The target is ADP-ribosylation factor 1-like 2 from Halicephalobus sp. NKZ332.

Target sequence: MGLTSSNPLRHLFAKKEIRLTIAGLNAAGATTILYRLKLGEVVQTTITIGFNLETVEYKNISFSFWDIGAWNKSHLLWKYYLCNTHGLVYVVDSNNPETIDEAREQLLKLLSAEELQDSILLVFANKQDLPDAMSTSELTEKLGLQDIKDRLWHVQPASGISGEGLHEGLDWIIKHLKH

Starting minibinder: QSKVRMIIDFLRPVLRDMENEGDNSELARKVRSAIREIIRVLEENGRATKKDIRRWKKRVKKLKAEAEKEHVNPNLEFYIEVLEAILNLLKYLQ

Computed backbone of the complex, before any changes:
Amino acid sequence: MGLTSSNPLRHLFAKKEIRLTIAGLNAAGATTILYRLKLGEVVQTTITIGFNLETVEYKNISFSFWDIGAWNKSHLLWKYYLCNTHGLVYVVDSNNPETIDEAREQLLKLLSAEELQDSILLVFANKQDLPDAMSTSELTEKLGLQDIKDRLWHVQPASGISGEGLHEGLDWIIKHLKH
Amino acid sequence: QSKVRMIIDFLRPVLRDMENEGDNSELARKVRSAIREIIRVLEENGRATKKDIRRWKKRVKKLKAEAEKEHVNPNLEFYIEVLEAILNLLKYLQ
Repeated sequence: MGLTSSNPLRHLFAKKEIRLTIAGLNAAGATTILYRLKLGEVVQTTITIGFNLETVEYKNISFSFWDIGAWNKSHLLWKYYLCNTHGLVYVVDSNNPETIDEAREQLLKLLSAEELQDSILLVFANKQDLPDAMSTSELTEKLGLQDIKDRLWHVQPASGISGEGLHEGLDWIIKHLKH
Repeated sequence: QSKVRMIIDFLRPVLRDMENEGDNSELARKVRSAIREIIRVLEENGRATKKDIRRWKKRVKKLKAEAEKEHVNPNLEFYIEVLEAILNLLKYLQ
């Protein structure tokens, strides 16, 4: 039911919508996390064309994600994805220290976009189910997040496979996102 | 629905950027016209039908062939690729 209803109480029952962009390096697990939140299980989607759009319902809020995935030239589309984004969800592989410098570079480039200057940042430290995964404290340092002063950010330990930490991340977004 | 609105909000700045670049070629006008039509149908109807998507994909295939034949600038090729990607997304949302 949209806000176009003639019912005068419709604004009291309108579902809140939050727009997010989810990103990360290849194999960091961004799409796995998205579909774990959407479907409650680990699945492989068949969408192969560079980006995707999904809606996840949680606590009577509709979270809509641009998933900017594997398209080789996805950086050319960032300004169009990021327009009207309330927050960036950045997914890192906690168990792969060799990719952290590249993840840091991608993240900082995303955060430099004018479209994200008013957005909050949630980092999922993914793959915490693995025994050698880096701690969130270590990832915070290696990603340089301590130097970010111009926006709210949070590092959430998570597993796209088990589902742990995922709703806690959404809870943080709900708590800190200003309407 | 919220997914349709997100696609509209994606396409409007694409159209705006094309307009600001000032390319007055016939092919650029055709690409902008396709984007305007997609936005209009999504706004008026709240969705695109399978028939709409089929028609638009055929149109984009023609535009892509014209772009290859004319050796157009990379910006216009990029916008045609964006259109193709959006139509594929609309198909999966059906």

All structures and binding outcomes here are predictions, with no measurements behind them.

## Variant 1: M6F, P13D

In the binder's first helix, M6 lies against target L53, S64 and W66, and P13 against target Y80. Together, M6F and P13D appear highly detrimental to predicted binding. No reliable complex emerges; a rigid ring may fit poorly where methionine can bend, or aspartate may be a poor partner for Y80. The starting design remains the current lead.

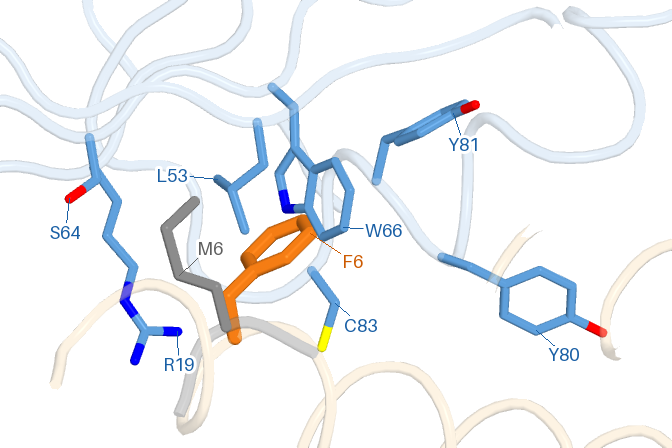
M6F overlaid on the earlier pose, with the old side chain gray, the new one orange, and target residues, including L53, S64 and W66, blue. The close-ups each come from a single predicted structure, whose polar contacts are dashed; the text goes by what most predictions agree on, which may be fewer bonds.

## Variant 2: K3E, I7V, F10W, I86V

Binder K3 forms a salt bridge with target E54, while I7 touches target L53, F10 the target's W66, Y80 and Y81, and I86 its F51. These mutations are expected to weaken the complex severely. The binder's placement becomes uncertain, plausibly because glutamate repels E54, tryptophan crowds the aromatic cluster and the valines leave gaps.

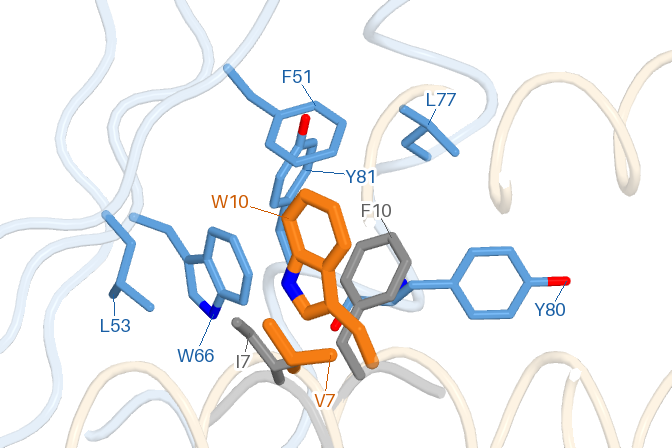
F10W and I7V overlaid on the earlier pose, near target L53, W66, Y80 and Y81.

## Variant 3: D17E, L93P

Binder D17 pairs with target K79 and hydrogen-bonds to target Y80; binder L93 only grazes target L53. With D17E and L93P, predicted binding decreases, and no dependable contacts can be assigned. Glutamate keeps the charge, so I suspect its extra length, or proline disrupting the end of helix 4.

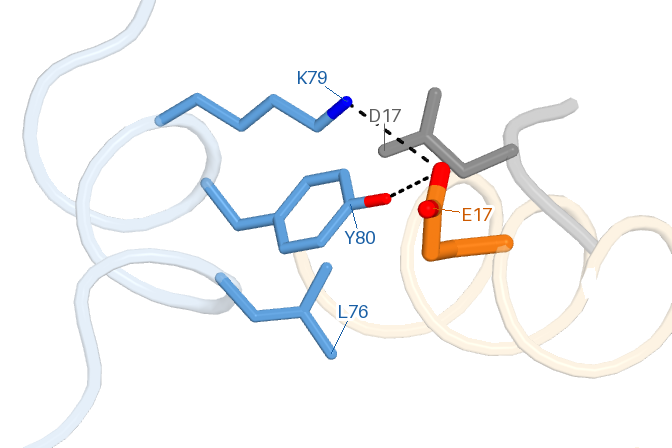
D17E beside target L76, K79 and Y80.

## Variant 4: R5P, F10Y, F78M, V82Q

Binder F10 sits in the aromatic cluster and F78 covers target L76, L77 and Y80, while R5 and V82 brush target R19 and L77, respectively. The variant falls far below the current lead in predicted binding. It has no convincing docking geometry, and proline within helix 1 could be enough to explain that.

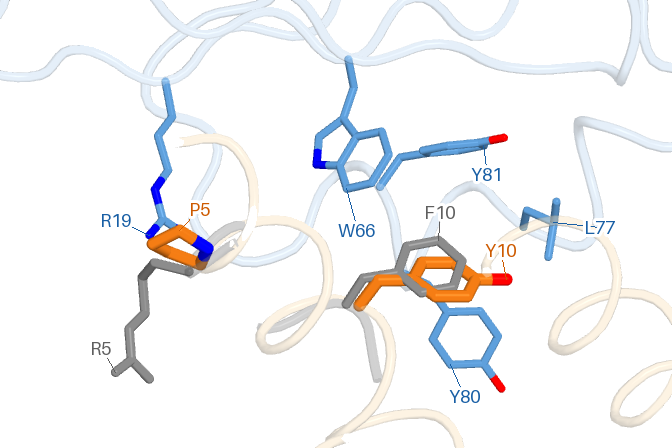
F10Y and R5P overlaid on the earlier pose, near target R19, W66, Y80 and Y81.

## Variant 5: D9A, I86L

Binder D9 makes a salt bridge to target R19, and I86 rests on target F51. Once D9A and I86L are made, the modelled interaction is badly undermined, leaving no well-defined interface. Losing the charge pair is a likely cost, although leucine's different branching may also matter.

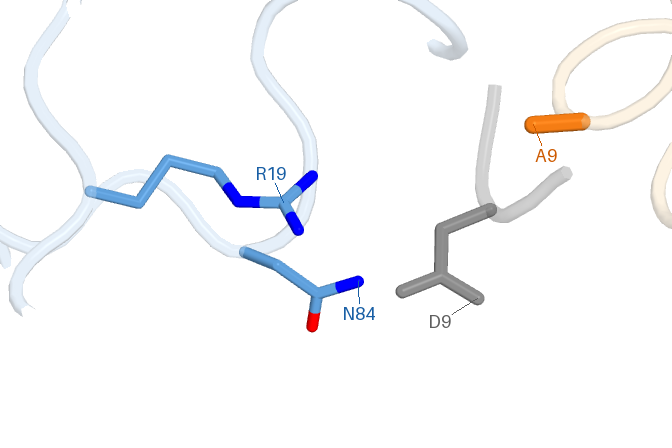
D9A beside target R19 and N84.

## Variant 6: E81D, I86A, N88A, L89V

On binder helix 4, I86 meets target F51, N88 target I49, and L89 target F51, L53 and W66; E81 has no steady partner. This set sharply weakens computed binding. The complex is poorly defined, perhaps because the shorter side chains no longer cover that hydrophobic surface.

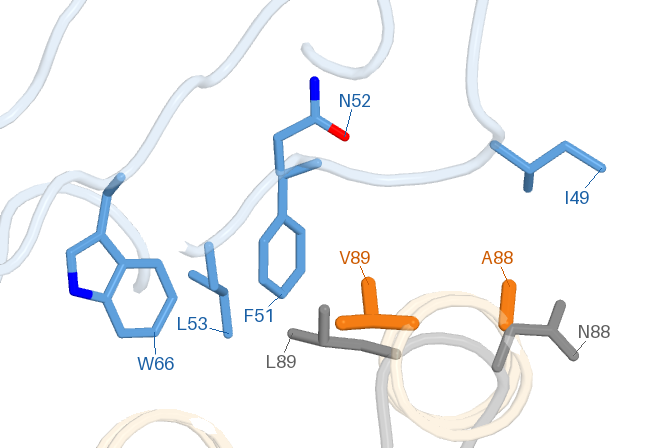
L89V and N88A near target I49, F51, L53 and W66.

## Variant 7: D9Q, P13S, V41D, I86V

Binder D9, P13 and I86 contact target R19, Y80 and F51, respectively, while V41 in helix 2 has no stable target contact. The combination appears very damaging to predicted binding and yields no trustworthy arrangement. Position 9 again loses its charge, and aspartate at 41 could also unsettle the binder's fold.

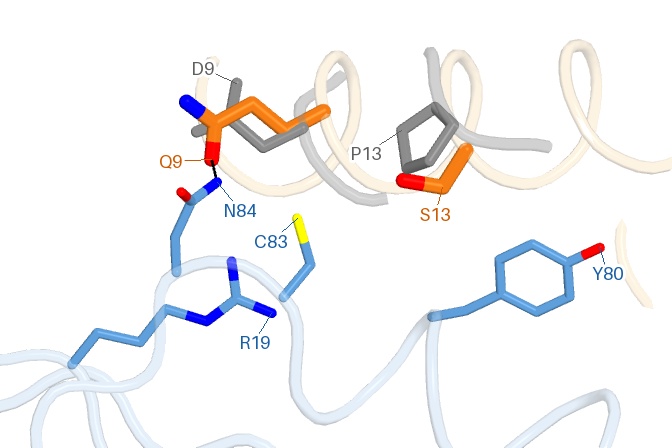
D9Q and P13S near target R19, Y80 and C83.

## Variant 8: S2Q, P74E, A85H, Y92R

Binder S2 scarcely reaches target E17, T55, S62 and S64, and A85 touches target F51. Neither P74 nor Y92 engages the target consistently. These mutations are expected to strengthen the complex, and all four enter the current lead.

Q2 now lies against target E17 and hydrogen-bonds to target S62 and S64. R92 hydrogen-bonds to the target's N52 and F51 backbone, and H85 keeps the F51 contact. Binder E74 stays unengaged, and N88 loses target I49. Long polar side chains reaching new partners probably account for the gain, though none is tested alone.

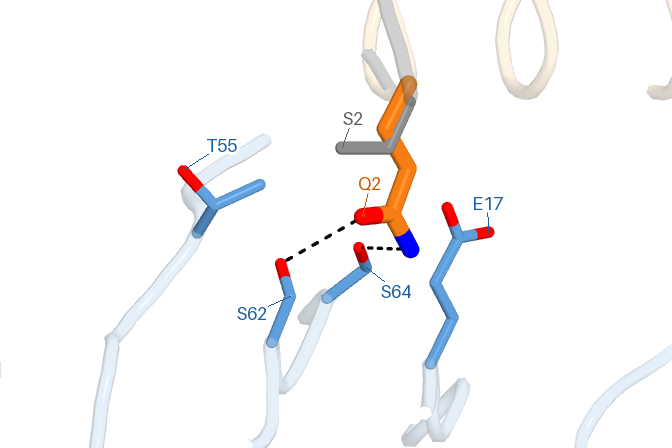
S2Q beside target E17, T55, S62 and S64.

## Variant 9: M6Q, L89Y

Binder M6 contacts target L53, S64 and W66, and L89 now contacts target F51, N52 and W66. Predicted binding drops with M6Q and L89Y. Q6 gains a hydrogen bond to target S64, and Y89 one to the target's L53 backbone, but both leave W66, and binder Q2, K3 and I7 lose packing. The new bonds apparently cannot repay that loss.

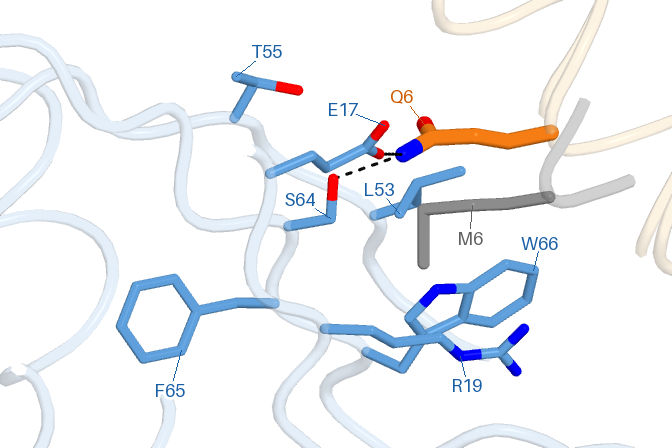
M6Q among target L53, S64 and W66.

## Variant 10: M6F, E81A, H85L, R92T

Besides M6 on the target's strands, this changes binder E81, which skims target W71, H85 on target F51, and the hydrogen-bonding R92. The variant is predicted to underperform the current lead by a wide margin, with no credible bound geometry. Phenylalanine at 6 is again suspect, but threonine is also probably too short to replace arginine's bonds.

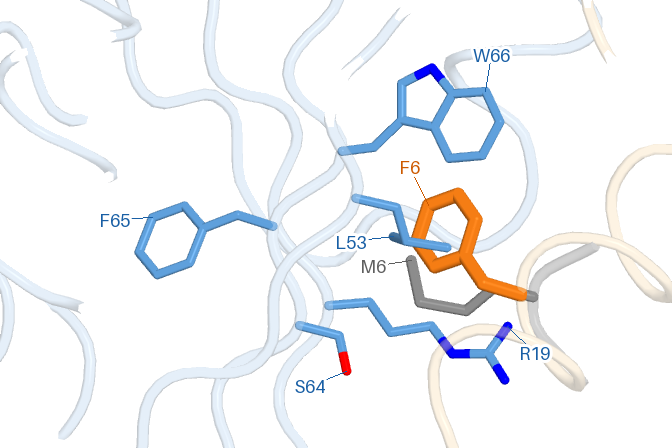
M6F near target R19, L53, S64 and W66.

## Variant 11: F10R, H85M

Binder F10 nestles among target W66, Y80 and Y81, and H85 leans on target F51. With F10R and H85M in place, the computed interaction is greatly impaired. The binding mode is unresolved, but burying a charge in the aromatic cluster seems the likeliest penalty.

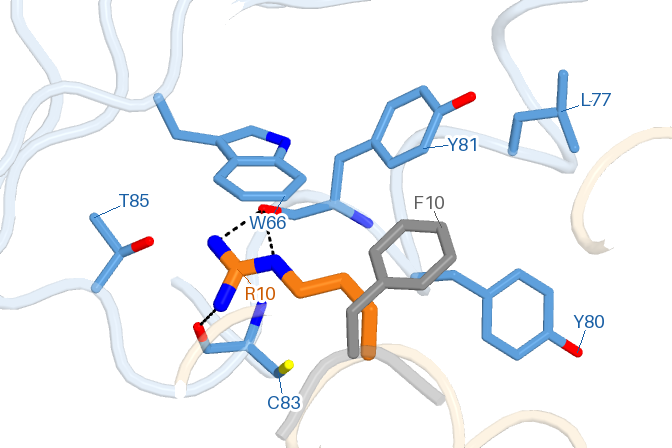
F10R among target W66, Y80 and Y81.

## Variant 12: Q2M, R5L, H85Y, L89E

Binder Q2 bonds to target S62 and S64, R5 lightly touches target R19, and H85 and L89 share target F51. These mutations weaken modelled binding. Y85 spreads over target G50, F51 and W71, and E89 bonds to the target's L53 backbone. However, M2 contacts target E17 and T55 without the serine bonds, and position 89 loses target W66, which may outweigh those additions.

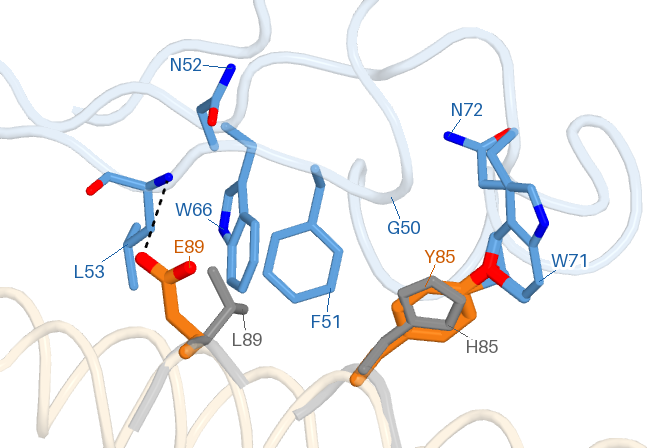
H85Y and L89E near target G50, F51, L53 and W71.

## Variant 13: F78T, V82A

Binder F78 rests on target L76 and L77, and V82 on L77. F78T with V82A appears beneficial to predicted binding, and both join the current lead. The smaller residues keep those partners, while binder N75 gains target L76 and binder Y79 gains target Y80. Less bulk may let this end of helix 4 settle more snugly.

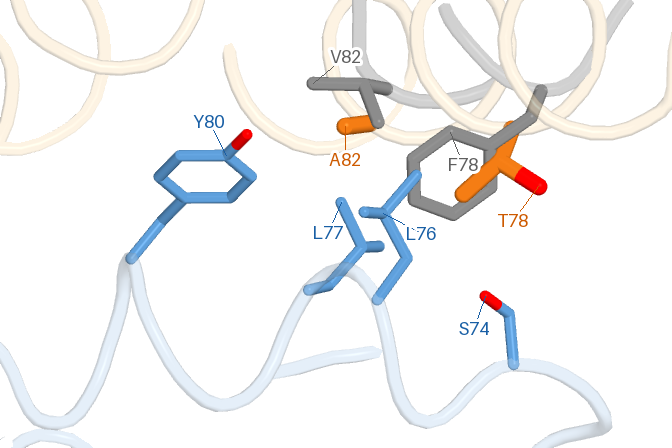
F78T and V82A beside target L76, L77 and Y80.

## Variant 14: I7M, F10L, V14R, H85N

Binder I7 touches target L53, F10 the aromatic cluster, V14 target Y80, and H85 target G50 and F51. This set is expected to weaken the complex greatly. No clear placement results; leucine may not reproduce phenylalanine's ring packing, and arginine may be too bulky beside Y80.

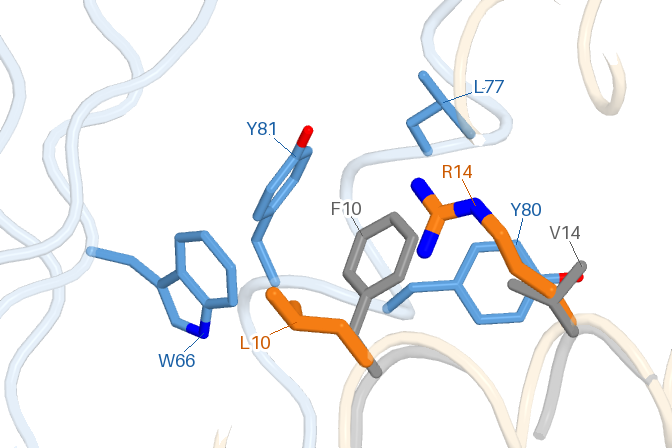
F10L and V14R overlaid on the earlier pose, near target W66, Y80 and Y81.

## Variant 15: I38V, H71G, N73S, I86M

Binder I86 by now makes only glancing contact with target W66. I38 in helix 2 and loop residues H71 and N73 have no persistent target partners. Predicted binding increases, and all four mutations are kept.

M86 fits against target W66 and Y81, while the other three remain off the interface. Binder E81 picks up target L77, H85 hydrogen-bonds to target Y81, and R92 regains the target's F51 backbone, although binder N75 and A82 lose their leucine contacts. Methionine's flexible reach is a plausible cause, but the accompanying mutations could contribute.

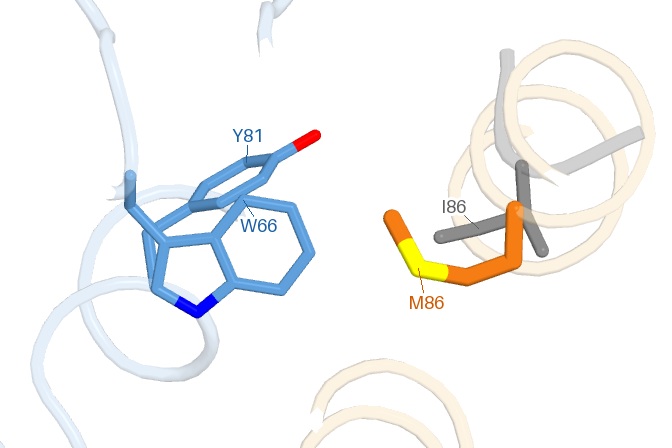
I86M beside target W66 and Y81.

## What the target wants

Variant 15 is the best design, predicted to bind far better than the start. It carries S2Q, I38V, H71G, N73S, P74E, F78T, V82A, A85H, I86M and Y92R.

Final sequence: QQKVRMIIDFLRPVLRDMENEGDNSELARKVRSAIREVIRVLEENGRATKKDIRRWKKRVKKLKAEAEKEGVSENLETYIEALEHMLNLLKRLQ

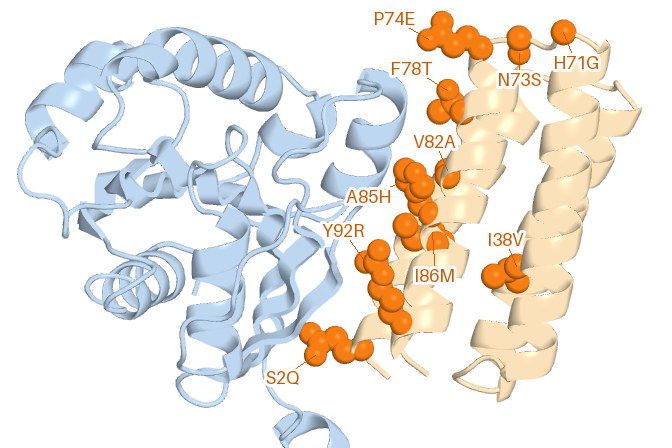
The final complex, with the target pale blue, the binder pale orange and side chains that differ from the start as orange spheres.

The predictions favor a hydrophobic center, with binder M6, I7, F10, M86 and L89 covering target L53, W66, Y80 and Y81, and binder P13, V14 and Y79 surrounding Y80. Small residues at binder positions 78 and 82 suit the region by target L76 and L77.

Around that center, they favor hydrogen bonds from binder Q2, H85 and R92, and salt bridges from binder K3, D9 and D17 to target E54, R19 and K79, respectively. They disfavor replacing the binder's F10 or M6, neutralizing D9, shortening position 86, making position 89 polar, and adding helical prolines. Because every variant combines mutations, these preferences for individual positions remain inferences.